The target was the CRISPR-associated endonuclease Cas1 from Bacillota, possibly a single domain of it. The site was a largely helical surface, bordered by strands and loops, where an 81-residue minibinder was modelled. All structures and effects on binding were computed, and none was measured.

Target: MSKRVKRPPDNPINALISFGNSLLYSKTITQIYHTHLNQSISFLHEPSEGRFSLSLDLAEAFKPIIVFRTIFECVNNRRIQVSKHFEKKLNYCILNETGKKIFIQAFEERINSVFEHKQLKRKTTYKNAIKLDGYKLIKFILEGKPF

Starting binder: DDDDEDEEEMEEVLEDVDEEDEDEEDRSEDEKKEEKKFLKRLIELRKEWSKMDGEEPTEEEKKSDKKQAKRMLKEMRKYRQ

In silico complex, binder last:
């Protein structure tokens, strides 16, 4: 009698995507909750299910420019290597503790890096861009403006 | 050797991505160089992963990796940096 197996092991890239996505979701969730703490309580006791959906939408816009780019940098510069930073569990590919620490550092470097924001017409960090998009999302909810 | 076939498949991936990119002419040579380097590294990562089981990458795995690489490059190019 065989137990139903979870999805077959992904490659190292899928392990990096999964971990990077979790880091990004943590940032967007935190940003949404911080914004709720700064708003009127009457606007902010909408069910948590709605707030999670908005956090996911916010994260999707930043996945390529934060998560994929962090993977890009780690892979191209050999900061992450298959033999050193992954382990195989039941045909899964996951980051080990050393790999997680390295990737977190690269992820933090990326979100603190500067880029030219087209709408602001000035340079800003990706961390600040997430914050600004979070404000626009909350303003849309409160005022009905598109974001 | 196997490097020639890998290089041809990398060029196919880049060609497909370039065809769908409206801003392809605006991309710097450094940006394109990093993309090529990433594709070479992807092939190496797959080989190293398969080697942990004493095997070579299958054609299905190589095809899946190229599809994923195309999606990643297209998504990264779609958003301005």
């Amino acid at each position: 009698m065989s137990k139903r197996v979870k999805r077959p092991p992904d490659n190292p890239i899928n392990a990096l995507i999964s971990f990077g996505n979790s880091l990004l979701y943590s940032k967007t969730i935190t940003q949404i909750y911080h914004t709720h703490l700064n708003q009127s309580i009457s606007f902010l006791h909408e069910p948590s299910e709605g707030r999670f959906s908005l956090s996911l939408d916010l994260a999707e816009a930043f996945k390529p420019i934060i998560v994929f780019r962090t993977i890009f940098e780690c892979v191209n510069n050999r900061r992450i290597q298959v033999s050193k930073h992954f382990e195989k569990k039941l045909n899964y590919c996951i980051l080990n503790e050393t790999g997680k620490k390295i990737f977190i550092q690269a992820f933090e470097e990326r979100i603190n890096s500067v880029f030219e924001h087209k709408q602001l017409k000035r340079k800003t960090t990706y961390k600040n861009a997430i914050k600004l998009d979070g404000y626009k999302l909350i303003k849309f909810i409160l005022e009905g403006k598109p974001f | 050797d196997d490097d020639d076939e890998d290089e041809e498949e990398m060029e196919e991936v880049l060609e497909d991505v370039d065809e769908e990119d409206e801003d392809e002419e605006d991309r710097s040579e450094d940006e394109k160089k990093e993309e090529k380097k990433f594709l070479k590294r992807l092939i190496e990562l797959r080989k190293e992963w398969s080697k942990m089981d004493g095997e070579e990458p299958t054609e299905e795995e190589k095809k899946s990796d190229k599809k994923q690489a195309k999606r990643m490059l297209k998504e990264m190019r779609k958003y301005r940096q």

Every swap was made in the binder. Each mutant was built from and compared with the parent, the best design up to that point.

## Mutant 1

Under Arg41 to Lys, Glu48 to Leu, Trp49 to Val and Gln81 to Tyr, predicted affinity fell sharply. The mutant could not be placed reliably on the target. In the parent, Trp49 on helix 2 lay against target Pro12, Lys88 and Cys93, a span that the much smaller valine probably could not cover.

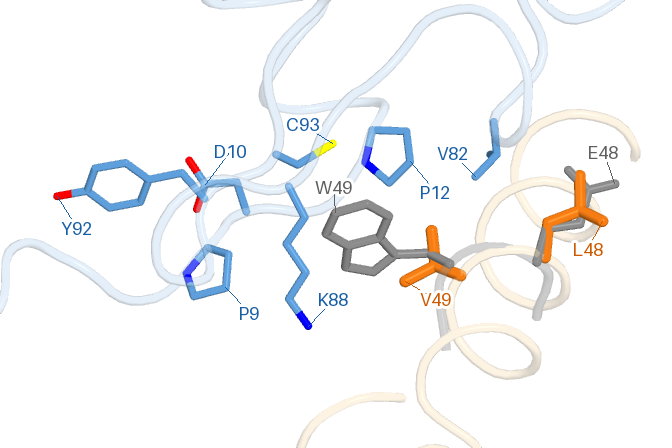
Trp49 to Val and Glu48 to Leu, overlaid on the parent's pose near target Pro12, Val82, Lys88 and Cys93, with old side chains gray, new ones orange and target residues blue. Only one of the repeated predictions is pictured each time, with dashes for its possible hydrogen bonds; some don't hold up in repeat predictions, and the text doesn't count them.

## Mutant 2

The mutant with Glu34 to Leu, Lys37 to Gly, Leu42 to Met and Glu75 to Met was computed to bind far more weakly than the parent. Its position was uncertain. Lys37 on helix 2 had hydrogen-bonded to the backbone of target Asn76; glycine has no side chain to do this and also tends to loosen helices.

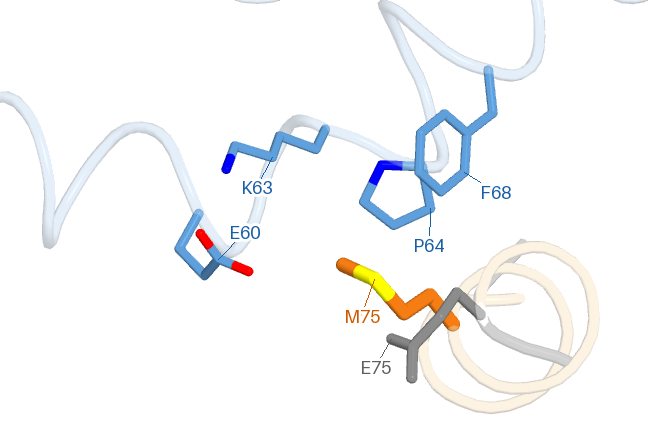
Glu75 to Met beside target Pro64 and Phe68.

## Mutant 3

Next came Glu31 to Asp, Arg46 to Glu, Glu75 to Gln and Arg80 to Ile, which badly hurt predicted binding. No dependable complex emerged. Among these positions, only Glu75 on helix 3 had made substantial contact, with target Pro64 and Phe68, so the contacts did not explain so large a loss.

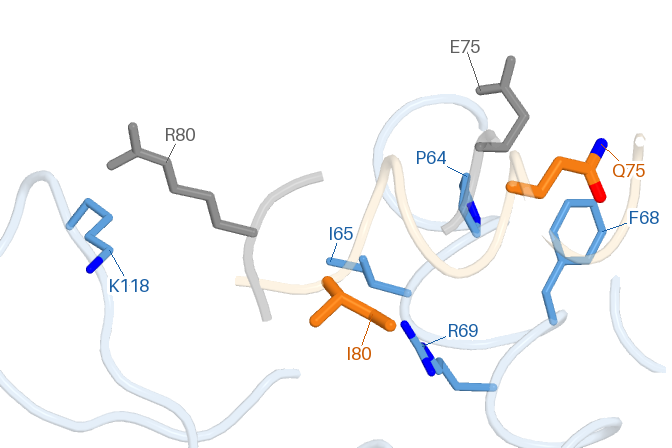
Glu75 to Gln and Arg80 to Ile, overlaid on the parent's pose near target Pro64, Ile65 and Phe68.

## Mutant 4

With Phe38 to Tyr, Glu44 to Pro and Met76 to Gln, modelled binding worsened greatly. The docking was unresolved. Phe38 on helix 2 and Met76 on helix 3 had both rested against target Phe72, where added polarity may be costly. Proline also removed the salt bridge from Glu44 to target Arg78 and could have kinked helix 2.

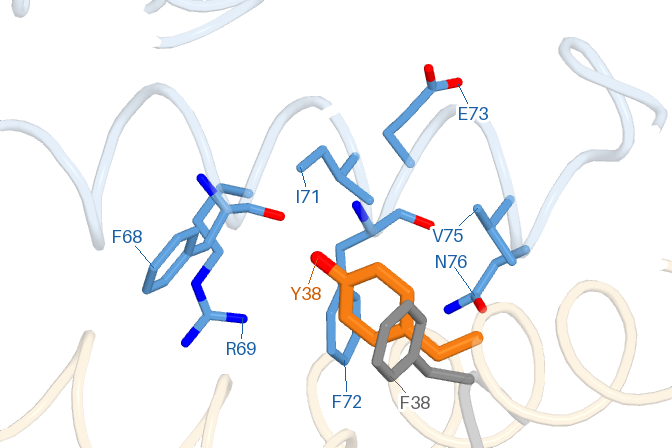
Phe38 to Tyr, overlaid on the parent's pose near target Phe72, Val75 and Asn76.

## Mutant 5

Under Phe38 to Arg, Leu42 to Tyr, Glu75 to Leu and Arg80 to Ser, expected affinity dropped steeply. No trustworthy arrangement was found. Arginine put a charge where Phe38 had covered the nonpolar target residues Phe72 and Val75, and tyrosine may have been too bulky where Leu42 had met target Ile13.

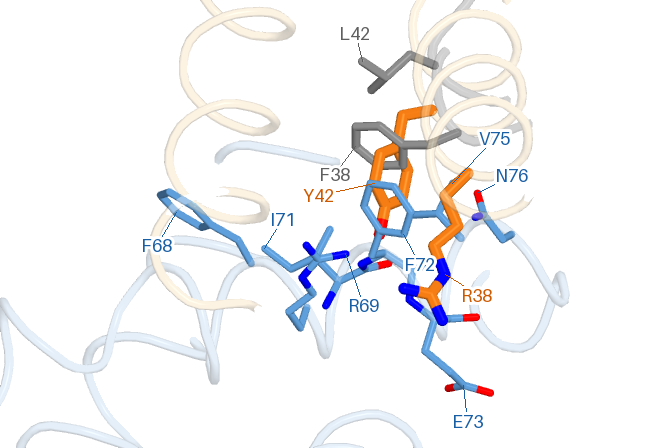
Phe38 to Arg and Leu42 to Tyr, overlaid on the parent's pose near target Phe72, Val75 and Asn76.

## Mutant 6

The combination of Phe38 to Arg, Leu45 to Glu, Glu48 to Gln and Asp53 to Phe was predicted to be much inferior to the parent. Its placement was doubtful. Glutamate brought another charge to the hydrophobic face of helix 2, where Leu45 had touched target Ile13, Val75 and Val82. Phenylalanine could not retain the salt bridge from Asp53 to target Lys88.

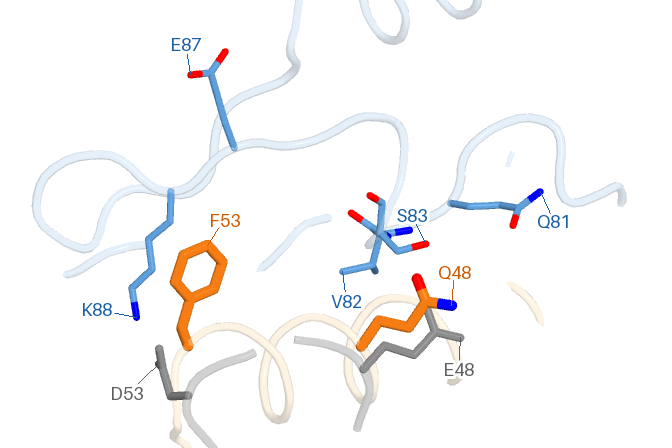
Asp53 to Phe and Glu48 to Gln, overlaid on the parent's pose near target Val82 and Lys88.

## Mutant 7

Glu34 to Leu, Phe38 to Ser and Trp49 to Tyr together did heavy damage to computed binding. Tyr49 kept the tryptophan's partners and added target Asn11 and Val82. However, Leu34 lost its hold on target Phe72 and Asn76. Ser38 still reached both but gave up target Val75, and binder Lys37 lost its hydrogen bond. This weakened stretch of helix 2 was a plausible cause.

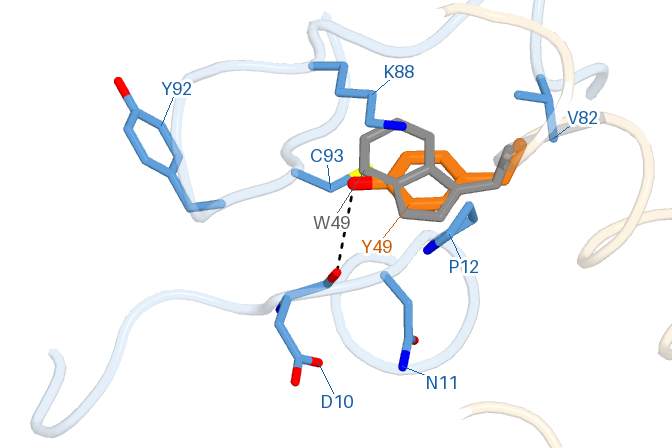
Trp49 to Tyr among target Asn11, Pro12, Val82, Lys88 and Cys93.

## Mutant 8

With Phe38 to Ser, Gln68 to Asn and Gln81 to Phe, predicted binding deteriorated severely. Phe81, at the binder's end, found nonpolar partners in target Phe62, Ile65 and Phe115. The shorter Asn68 only grazed target Asn14, to which Gln68 had hydrogen-bonded. Binder Glu34 and Lys37 both lost hydrogen bonds to target Asn76, suggesting that the ring of Phe38 helped seat its neighbours.

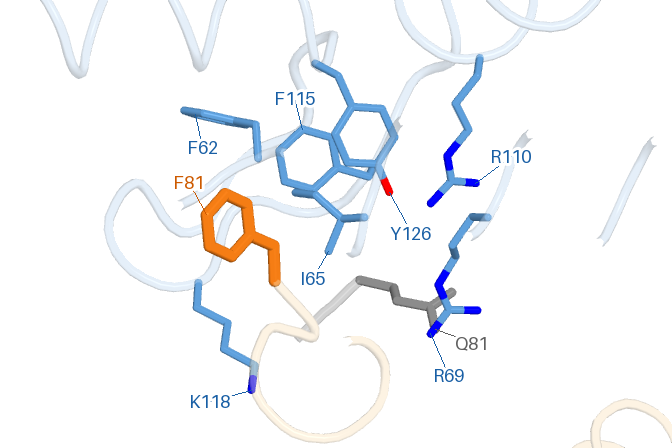
Gln81 to Phe near target Phe62, Ile65 and Phe115.

## Mutant 9

Under Glu34 to Pro, Phe38 to Ile and Glu75 to Asp, modelled affinity went down by a wide margin. The model settled on no clear binding mode. Isoleucine preserved hydrophobicity but lacked the flat ring that had lain against target Phe72, while proline may have distorted helix 2 beside target Asn76.

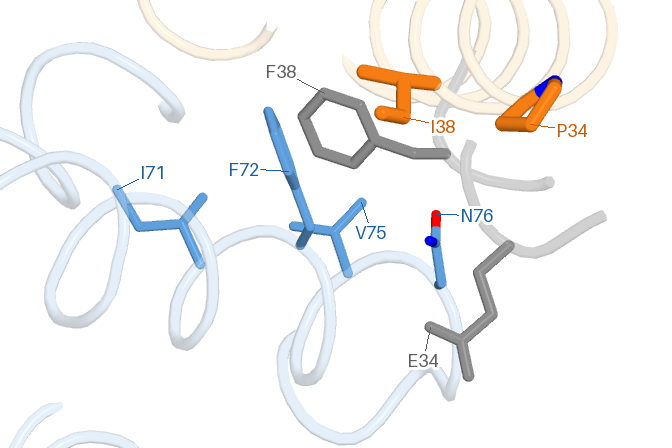
Phe38 to Ile and Glu34 to Pro beside target Phe72, Val75 and Asn76.

## Mutant 10

The mutant carrying Glu35 to Met, Phe38 to Ile and Arg46 to Lys was computed to bind far worse than the parent. Its orientation remained unclear. Glu35 had contacted target Phe72, and Arg46 had only brushed target Asn11. With those swaps looking comparatively mild, the missing ring at binder position 38 was the likeliest cause, though it was not isolated.

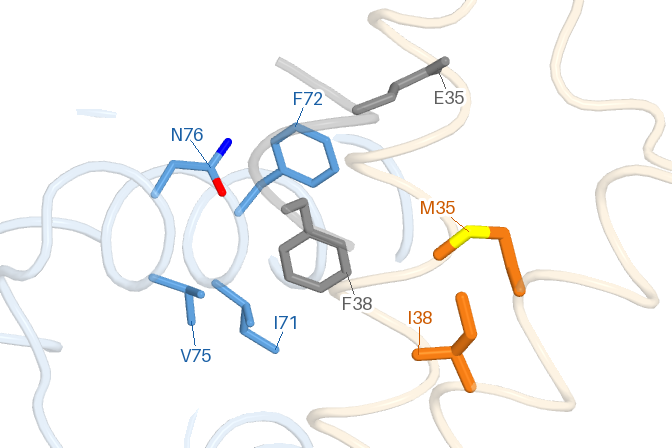
Phe38 to Ile and Glu35 to Met, overlaid on the parent's pose near target Phe72 and Asn76.

## Mutant 11

Glu34 to Lys, Gln68 to Asp and Gln81 to Leu greatly impaired expected binding. The complex could not be modelled with confidence. Lysine reversed a charge near target Arg69, which may have repelled it, and the short aspartate may have missed the hydrogen bond from Gln68 to target Asn14.

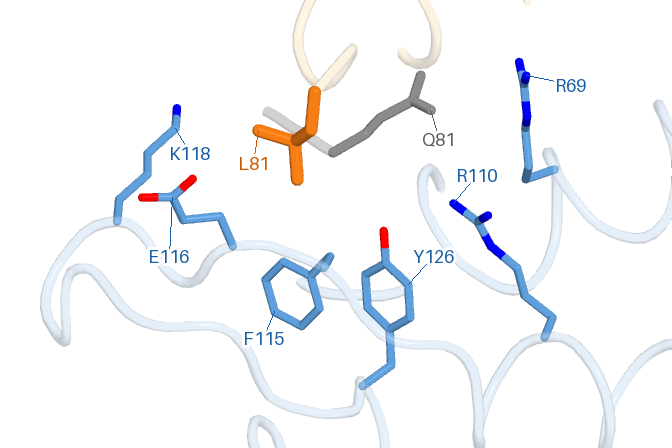
Gln81 to Leu near target Arg69, Arg110 and Phe115.

## Mutant 12

With Glu31 to Gln, Glu34 to Lys, Asp53 to Phe and Gln68 to Asp, predicted binding declined drastically. No reliable placement resulted. The swaps removed acidic groups near target Arg69 and the salt bridge to target Lys88. Lys34 and Asp68 were shared with mutant 11, implicating that pair without separating them. The starting design remained the parent.

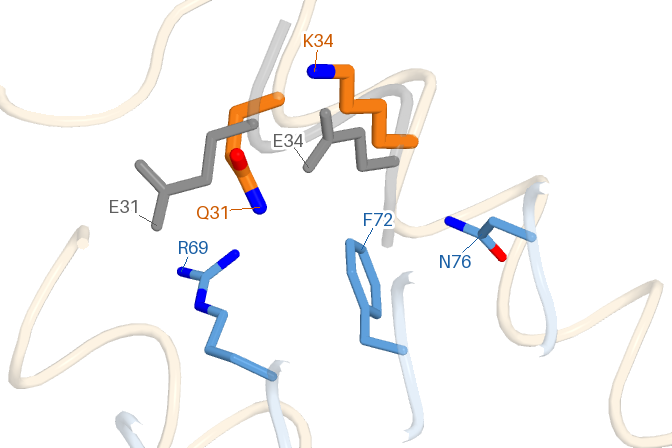
Glu34 to Lys and Glu31 to Gln near target Arg69, Phe72 and Asn76.

## Mutant 13

Under Glu34 to Asp, Met52 to Lys and Ala69 to Ile, predicted affinity went up. Asp34 retained the negative charge, the contact with target Phe72 and the backbone hydrogen bond to target Asn76. Lys52 and Ile69 made only glancing contacts. Binder Phe38, Leu42 and Gln68 newly reached target Ile71, Val75 and Ile17, respectively, although binder Glu35 left target Phe72 and binder Leu45 left target Ile13. A better overall seating may have been responsible. All three swaps were carried forward into the new parent.

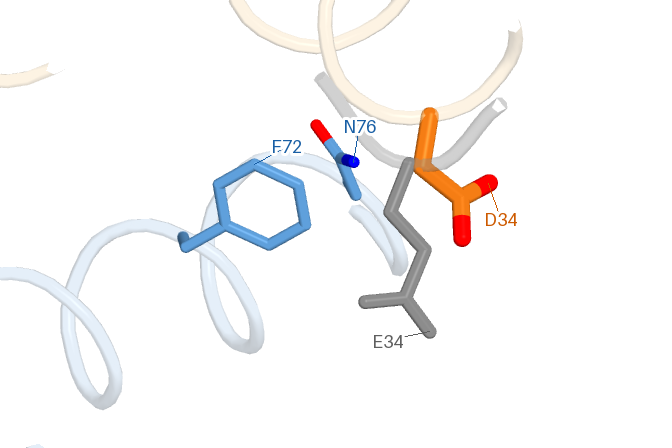
Glu34 to Asp beside target Phe72 and Asn76.

## Mutant 14

The mutant with Asp34 to Thr, Arg46 to Gln and Glu75 to Gln was predicted to bind less well than the parent. Thr34 and Gln75 preserved the earlier contacts, and Gln46 added hydrogen bonds to target Asn11 and the backbone of target Ile13. Binder Gln68 lost its hydrogen bond to target Asn14. That loss or the removed charges may have mattered, but the contacts gave no clear answer. The swaps were dropped.

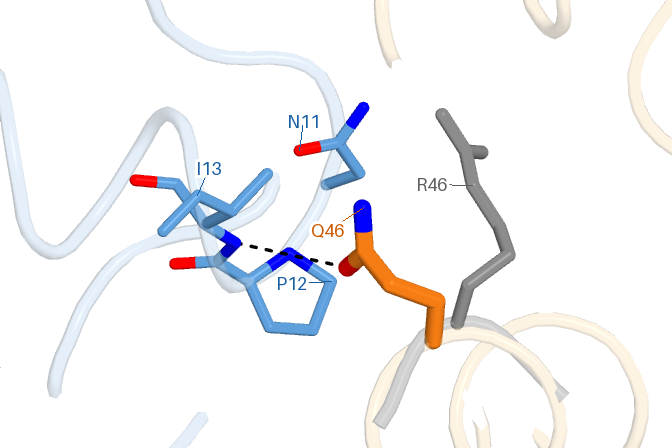
Arg46 to Gln beside target Asn11, Pro12 and Ile13.

## Mutant 15

Arg41 to Asn, Leu45 to Met, Arg71 to His and Tyr79 to His together helped computed binding. On helix 2, Asn41 removed a positive charge close to target Arg78 and hydrogen-bonded to target Asn76. The longer, flexible Met45 reached target Val75 and Phe86 as well as Val82. His71 on helix 3 gained target Phe68, while His79 kept the tyrosine's contacts with target Pro64 and Ile65. Less repulsion and fuller packing probably contributed, though no swap was tested alone. This mutant became the parent.

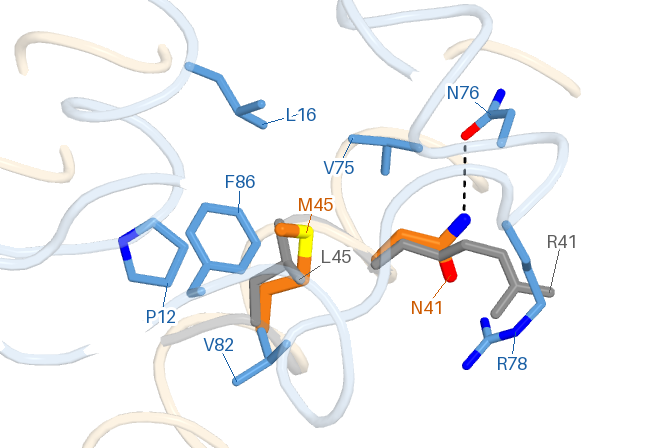
Leu45 to Met and Arg41 to Asn near target Val75, Asn76, Arg78, Val82 and Phe86.

## Mutant 16

With Lys63 to Glu, Asp65 to Leu and Gln68 to Leu, modelled binding held about steady. Position 63 stayed clear of the target. The leucines on helix 3 gave up hydrogen bonds to target Asn11 and Asn14 but both gained target Ile13, apparently a roughly even exchange. Binder Gln81 also lost a backbone hydrogen bond to target Arg110. The parent was retained.

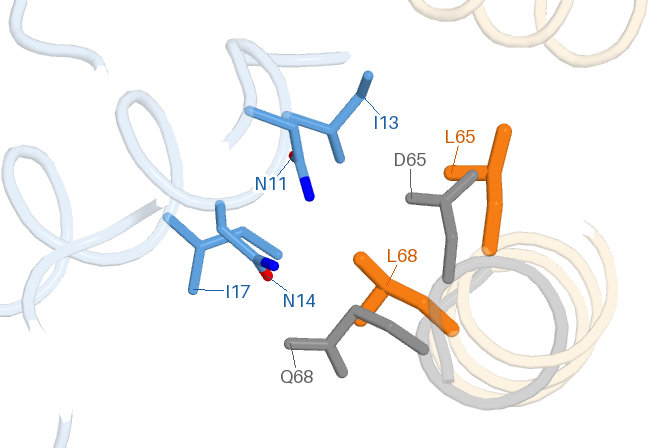
Gln68 to Leu and Asp65 to Leu near target Asn11, Ile13, Asn14 and Ile17.

## Overall result

The best design was mutant 15, which included the swaps of mutant 13. It had a confidently modelled interface and was predicted to bind better than the starting design.

Final binder: DDDDEDEEEMEEVLEDVDEEDEDEEDRSEDEKKDEKKFLKNLIEMRKEWSKKDGEEPTEEEKKSDKKQIKHMLKEMRKHRQ

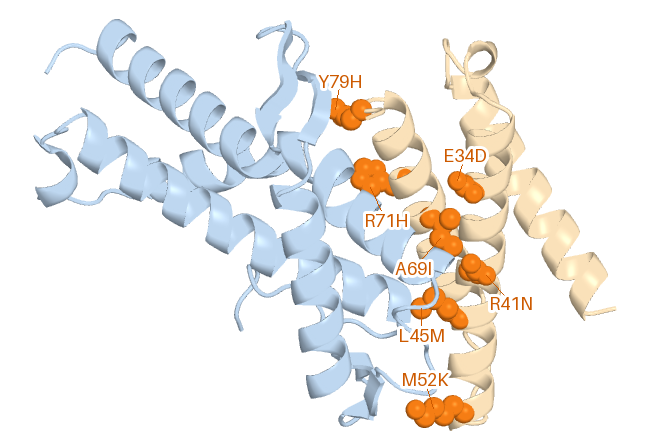
The final complex, with the target pale blue, the binder pale orange and side chains differing from the start as orange spheres.

The predictions favored a hydrophobic centre, with binder Phe38, Leu42, Met45, Met72 and Met76 covering a target surface that included Ile13, Phe68, Ile71, Phe72 and Val75. Every mutant lacking Phe38 fared much worse, although each carried other swaps. Binder Trp49 extended this surface to target Pro12 and Cys93.

Around that centre, the predictions favored an acidic residue at binder position 34, Lys37 and a neutral Asn41 beside target Asn76, Asp53 opposite target Lys88, and Glu75 against target Pro64 and Phe68. Binder positions 65 and 68 accepted either their original hydrogen-bonding side chains or a pair of leucines. On this grouped evidence, the changes to avoid were replacing Phe38, putting charge on the hydrophobic face, placing positive side chains near target Arg69 or Arg78, and introducing proline or glycine into helix 2.